Sequence Changes in a Three-Helix Minibinder Against a DUF6869 Domain-Containing Protein

The target was a DUF6869 domain-containing protein from Sphingomonadaceae, shown here as a single chain that may be one domain of the full protein.

Target sequence: MDTSHEKIAADWIIYARSTRLSSDDEHERGWVLYELARSNPEVAWQVISKLVNSYAEADLFSDDETEAKAVLSNLAAGPFEELLAEHGPVFIERLEAAARQDRRLFWTLGCIWKNSMTDEIWSRVHAAAGRISR

The binding site combined helical and loop surfaces. Its helices offered the aromatic residues Y15, W31, Y34 and W107, the acidic residues D24, E81 and E82, and the basic K69. Its loops, chiefly S18 to S22 and I112 to S116, added polar side chains, exposed backbone and another large aromatic, W113. The site was therefore mixed in character, with greasy patches lying beside charged ones.

The binder was a minibinder of 68 residues, which met the target mainly through its second and third helices.

Starting design: QKPLLSPEQREILKEVAEKAGFSVESDELPPKDDVNKPLQKLSDPEDYLKLKKLAVQVYTEYNEEANQ

Predicted complex (target, then binder):
Amino acid sequence: MDTSHEKIAADWIIYARSTRLSSDDEHERGWVLYELARSNPEVAWQVISKLVNSYAEADLFSDDETEAKAVLSNLAAGPFEELLAEHGPVFIERLEAAARQDRRLFWTLGCIWKNSMTDEIWSRVHAAAGRISR
Amino acid sequence: QKPLLSPEQREILKEVAEKAGFSVESDELPPKDDVNKPLQKLSDPEDYLKLKKLAVQVYTEYNEEANQ
């Protein structure tokens, strides 16, 4: 149990649940995880996993706008995308295995943008998602 | 035929484009790279994060509507 990971995840939620312009304080909270995705990818992976596990499947697979959707879509098209762009080969097999076991990760992967991923990594992310973001 | 952007979605993307120094002239959803690449060139990485969040809102909403 790592209280710093809990703080980083909580700060991401405060930042990412807001749908319009963030305050400067909210923005700074979100930046930590972005930087970790580049500089300390194992911690970023653990925090990303914690965030995905913070929500129920029903919050993602409903027609309602939910905090889960805001937080996880911003996570996917933010630090998660950066993690895979910078370190994709390190995490792709873990990502594939986890997506087969967790519909919440499956949903989240569908929101990832390609960024600078190689075509191989992107193709595997896209296949693991099962749902294609247009 | 893909749905067009709503007026609100267009306004959000126009704001993102203006602040990031590019233009969005179509009523169609632009390819993600047409938005993401200019955002990644911003000199202040905190501006990238803020503007990316606005753009992500549009793409997430658009894709949920398209999946109805």

All structures were computed, and the effect of each sequence change was inferred from a prediction model's confidence in the interface, not from measurement. Each variant below was compared with the baseline, meaning the best design up to that point.

1. The first variant carried two edits in helix 3, E46N and Y59N, and was predicted to impair binding severely, so the starting design remained the baseline. E46 had packed against the target's H27, with its negative charge near the target's E28, while Y59 had lain against W113. The variant gave no reliable pose from which to read new contacts. Losing the aromatic ring beside W113 may have contributed, but the two edits were not separated.

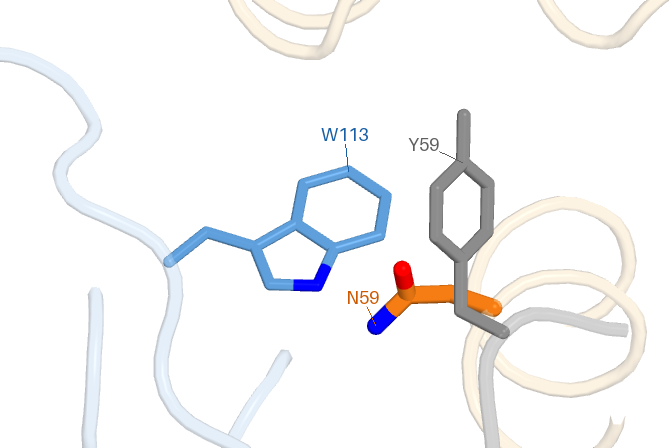
Close-up of the edit Y59N, with the old side chain in gray, the new one in orange and the target's W113 in blue. Each close-up shows one of several predicted models, with close polar atoms joined by dashes; the text goes by what most predictions agree on, which may be fewer bonds.

2. The second variant carried K53S, in the middle of helix 3, and its predicted binding was weaker. The baseline was kept. The K53 side chain had hydrogen-bonded to the backbone of the target's Y15 and S18 and to S22, and had packed on Y15. S53 kept none of these contacts and hydrogen-bonded to N74 instead. The likely reason is length: serine is too short to replace what the lysine had reached.

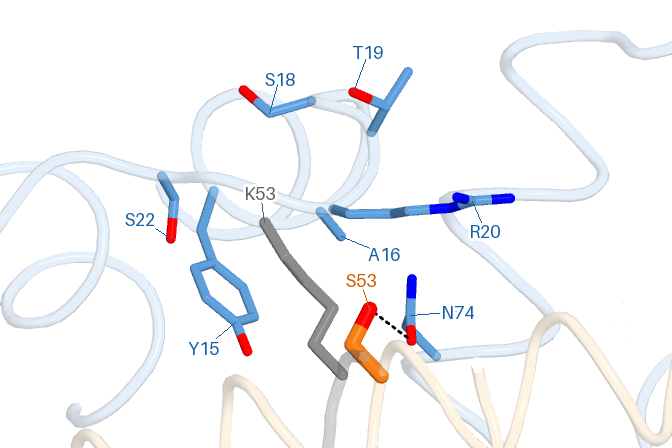
Close-up of the edit K53S, drawn with the target's Y15, A16, S18, T19, R20, S22 and N74.

3. The third variant paired N36D in helix 2 with T60V in helix 3. Computed binding went up, and the variant became the new baseline. N36 had hydrogen-bonded to the target's E81 and packed on W113; D36 kept the tryptophan contact but placed a negative charge near E81. T60 had packed on S73, whereas V60 made only slight contact with S73 and C111. Elsewhere, the binder's Y48 gained hydrogen bonds to E81 and N115. These contacts do not clearly explain the gain, and neither edit can be credited alone.

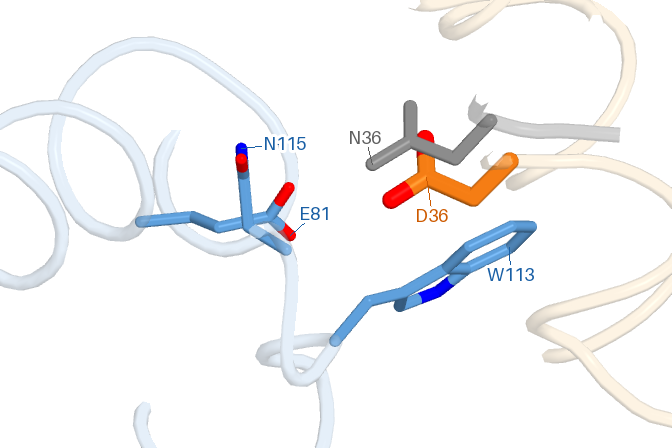
Close-up of the edit N36D, drawn with the target's E81, W113 and N115.

4. The fourth variant carried Q68N, at the last residue of the binder's C-terminal loop, and predicted affinity was essentially unchanged. The baseline stood. Q68 had made no lasting contact with the target, and N68 came only marginally near D63. Exchanging one uncharged polar side chain for a slightly shorter one at this edge probably altered too little to matter.

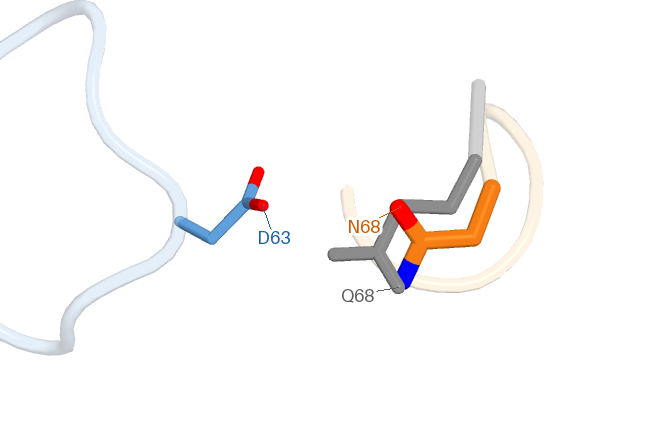
Close-up of the edit Q68N, drawn with the target's D63.

5. The fifth variant carried D36T, in helix 2, and was predicted to impair binding, so D36 was retained. The aspartate had packed on the target's W113 while sitting near the like-charged E81. T36 removed that unfavorable pairing but kept only a faint contact with W113. The thinner contact with the tryptophan may account for the loss; relieving the charge clash was evidently not enough to compensate.

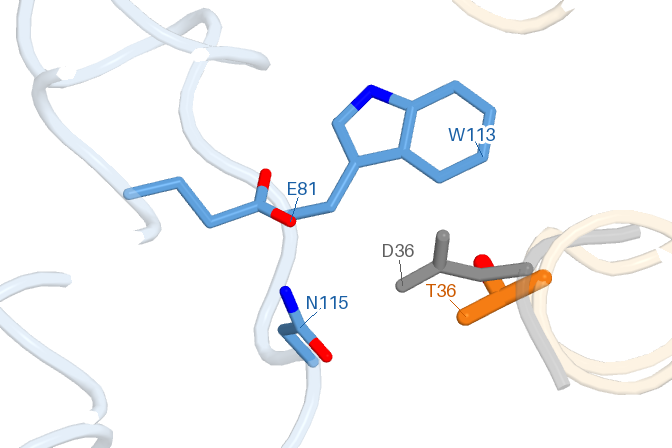
Close-up of the edit D36T, drawn with the target's E81, W113 and N115.

6. The sixth variant carried E46H, in helix 3, and its predicted binding was stronger. It became the new baseline. E46 had packed on the target's H27 and W31. H46 preserved both contacts and added a hydrogen bond to H27. A plausible reason is that histidine, being both aromatic and polar, suits a neighborhood made of another histidine and a tryptophan better than a negatively charged chain does.

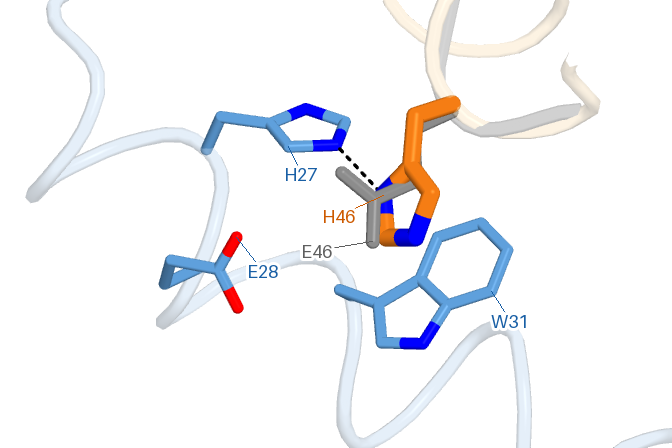
Close-up of the edit E46H, drawn with the target's H27, E28 and W31.

7. The seventh variant carried Q57S, in helix 3, and predicted affinity was lower; the baseline was not replaced. Q57 had packed on the target's T19 and hydrogen-bonded to its backbone through the side chain. S57 still touched T19 but lost the hydrogen bond. Serine's shorter side chain probably had less reach across this polar loop.

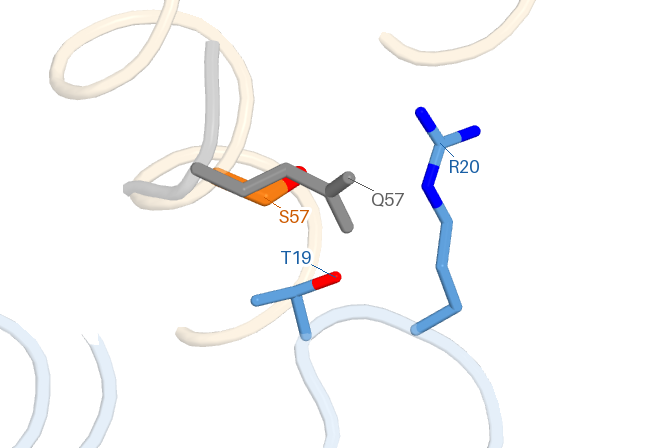
Close-up of the edit Q57S, drawn with the target's T19 and R20.

8. The eighth variant carried E61Q, in helix 3, and computed binding stayed about level, leaving the baseline as it was. E61 had sat near the target's E65, a pairing of like charges. Q61 removed the binder's charge and made only a glancing contact with the same residue. The repulsion was probably weak, since neutralizing it brought no predicted benefit.

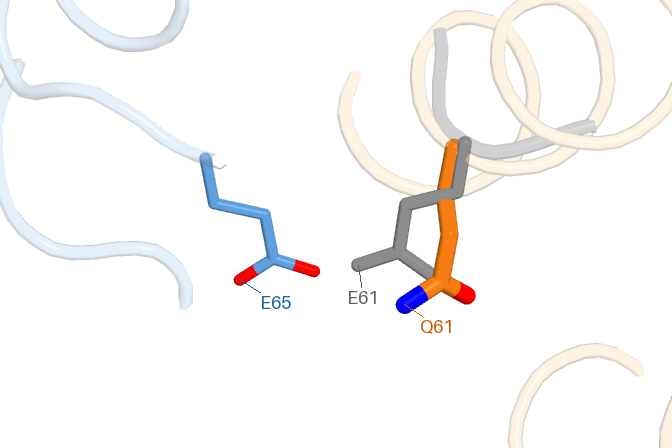
Close-up of the edit E61Q, drawn with the target's E65.

9. The ninth variant carried N63L, near the end of helix 3, and was predicted to bind about as well as the baseline, which was kept. N63 had made slight contact with the target's I132 and R134. L63 packed more firmly, on I132 and S133, as its larger nonpolar side chain would allow. Meanwhile, the binder's Q57 lost its hydrogen bond to the T19 backbone, which may have offset the added packing.

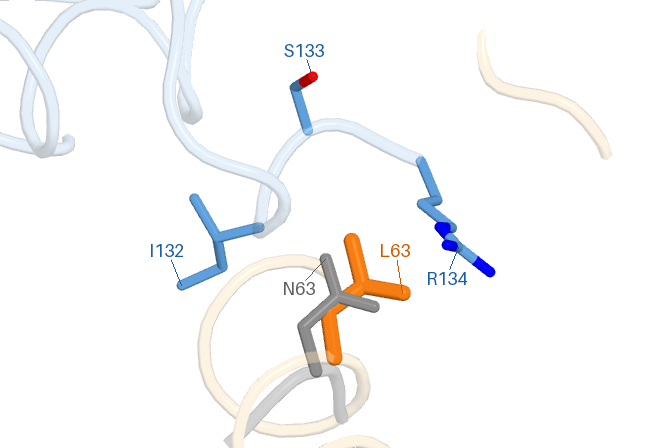
Close-up of the edit N63L, drawn with the target's I132, S133 and R134.

10. The tenth variant carried L49A, in helix 3, and was predicted to improve binding, becoming the new baseline. L49 had packed on the target's Y15, H27, W31 and Y34, with a hydrogen bond from its own backbone to Y15. A49 retained only the contacts with W31 and Y34. Hydrogen bonds from the binder's Y48 to E81 and from K52 to the A77 backbone also disappeared, while V60 now packed on S73. The contact changes mostly point the other way; relief of crowding by the smaller side chain is possible but unproven.

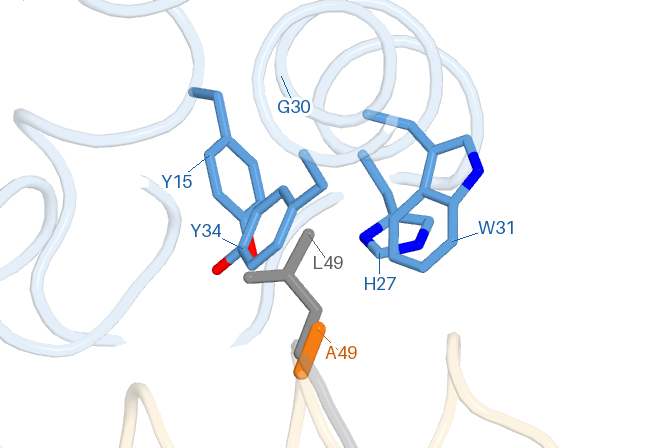
Close-up of the edit L49A, drawn with the target's Y15, H27, G30, W31 and Y34.

11. The eleventh variant combined D36E in helix 2 with N67F at the end of helix 3, and its predicted binding was weaker. The baseline was unchanged. E36 made the same contacts as D36, packing on the target's W113 near the like-charged E81. N67 had only grazed R131, and F67 found no stable partner. A large nonpolar side chain without a partner is one possible cost, but the pair leaves the responsible edit unresolved.

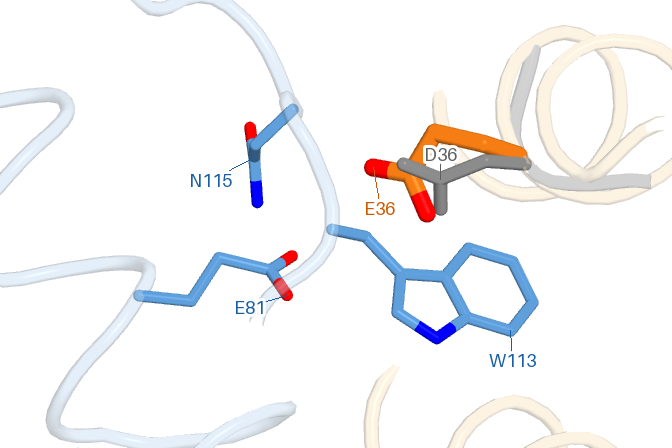
Close-up of the edit D36E, drawn with the target's E81, W113 and N115.

12. The twelfth variant carried K52E, in helix 3, and computed binding went down sharply, so the lysine stayed. K52 had formed a salt bridge with the target's E81 and packed on W113. The variant yielded no dependable pose. The probable cause is charge reversal: a glutamate here would face E81 with repulsion where there had been attraction.

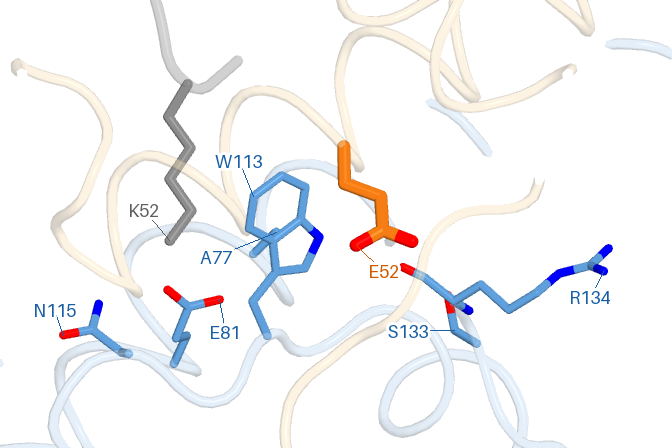
Close-up of the edit K52E, laid onto the baseline's pose and drawn with the target's A77, E81, W113, N115, S133 and R134.

13. The thirteenth variant joined Y48N and K53T, both in helix 3, and was predicted to impair binding severely; neither edit was carried forward. Y48 had hydrogen-bonded to the target's N115. K53 had hydrogen-bonded to S22 and to the backbone of Y15 and S18, while packing on Y15, A16 and N74. No trustworthy pose showed what replaced these contacts. Threonine's lack of lysine's length and charge may have contributed, though the edits were not tested apart.

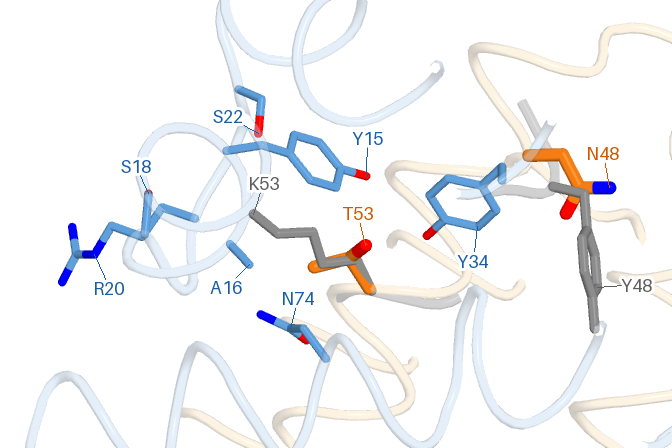
Close-up of the edits K53T and Y48N, laid onto the baseline's pose and drawn with the target's Y15, A16, S18, R20, S22, Y34 and N74.

14. The fourteenth variant combined K32A in helix 2 with K53P in helix 3, and predicted affinity was far lower. The baseline held. K32 had packed on the target's W113 and R134 and hydrogen-bonded to the S133 backbone; K53 had the contacts just described. Again the pose was too uncertain to interpret. Proline generally disrupts helices, so K53P is a likely contributor, but the loss of K32 cannot be excluded.

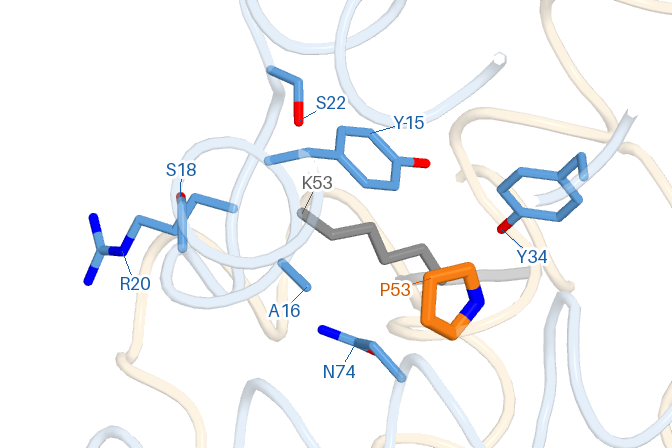
Close-up of the edit K53P, laid onto the baseline's pose and drawn with the target's Y15, A16, S18, R20, S22, Y34 and N74.

15. The fifteenth variant paired K53R with E64D, both in helix 3, and its predicted binding was weaker, so both original residues were kept. R53 preserved the hydrogen bonds to S22 and the backbone of Y15 and S18, and added one to the R20 backbone, but no longer packed on A16. D64 kept the salt bridge to the target's K69 but lost the packing against it, as a shorter acid might. Which edit mattered more is unknown.

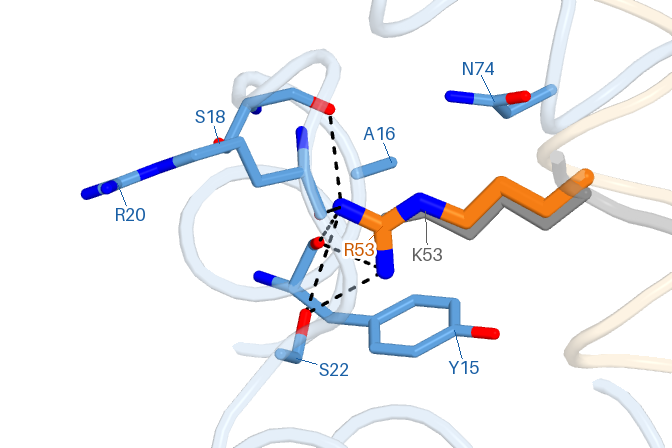
Close-up of the edit K53R, drawn with the target's Y15, A16, S18, R20, S22 and N74.

16. The sixteenth variant combined Y48N with K53I, in helix 3, and was predicted to bind much more weakly; the baseline remained. N48 lost the hydrogen bond to the target's N115 and found no lasting contact. I53 packed on T19 and N74 but gave up every hydrogen bond K53 had made. A nonpolar side chain cannot satisfy those polar partners, a probable part of the loss, though the share due to Y48N is unresolved.

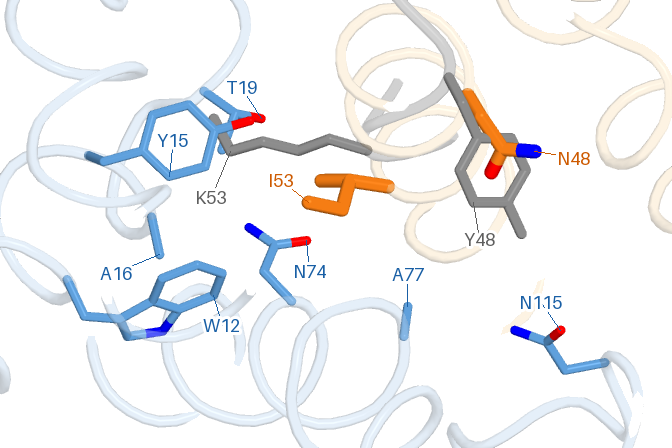
Close-up of the edits K53I and Y48N, drawn with the target's W12, Y15, A16, T19, N74, A77 and N115.

17. The seventeenth variant carried Q68R, at the C-terminal end, and left predicted binding nearly unchanged. The baseline was retained. Q68 had barely met the target's D63, whereas R68 packed on it and hydrogen-bonded to its backbone. The extra contacts brought no clear predicted gain, perhaps because they lay at the edge of the interface.

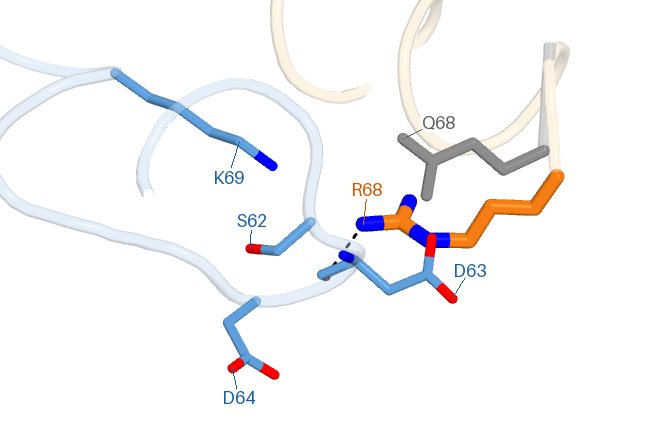
Close-up of the edit Q68R, drawn with the target's S62, D63, D64 and K69.

18. The eighteenth variant carried K52T, in helix 3, and was predicted to impair binding severely, leaving the baseline in place. K52 had paired with the target's E81 and packed on W113. The variant again produced no pose worth interpreting. Threonine is shorter and uncharged, so it could not form the salt bridge, which probably explains much of the loss.

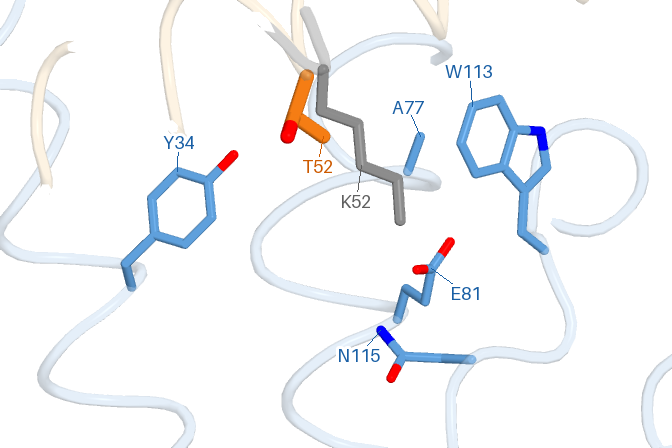
Close-up of the edit K52T, drawn with the target's Y34, A77, E81, W113 and N115.

The best design overall was therefore the one carrying N36D, T60V, E46H and L49A, and its predicted binding was far stronger than that of the starting design.

Final design: QKPLLSPEQREILKEVAEKAGFSVESDELPPKDDVDKPLQKLSDPHDYAKLKKLAVQVYVEYNEEANQ

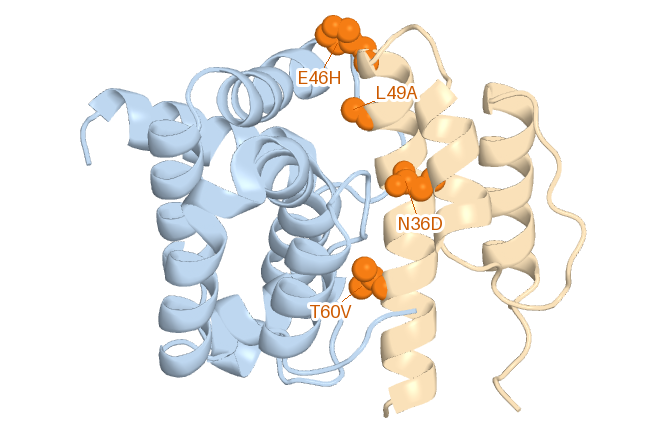
The whole final complex, with the target in pale blue, the binder in pale orange and the side chains that differ from the start as orange spheres.

Taken together, the predictions favored a binder whose third helix carried most of the interface, supported by helix 2. Two lysines stood out. At position 52, a long positive side chain was favored for pairing with the target's E81 beside W113; both a reversed charge and a short neutral residue were predicted to be very costly. At position 53, lysine was favored for reaching S22 and the backbone of Y15 and S18. Serine alone weakened predicted binding, and threonine, proline, isoleucine and arginine all appeared in weaker variants, though each of those came with a second edit.

Near H27 and W31, the predictions favored histidine at position 46 and a small alanine at position 49, although the contacts did not explain the latter. At position 36, aspartate was favored over threonine; its advantage over asparagine was never separated from T60V, nor its advantage over glutamate from N67F. Glutamine was favored over serine at position 57, where reach toward T19 seemed useful. Tyrosines at 48 and 59 may matter, but they were replaced only alongside other edits. Positions 61, 63 and 68 tolerated the changes tried, so they offered little predicted leverage. The changes to avoid first were those that removed the positive charge at 52 or shortened the side chain at 53.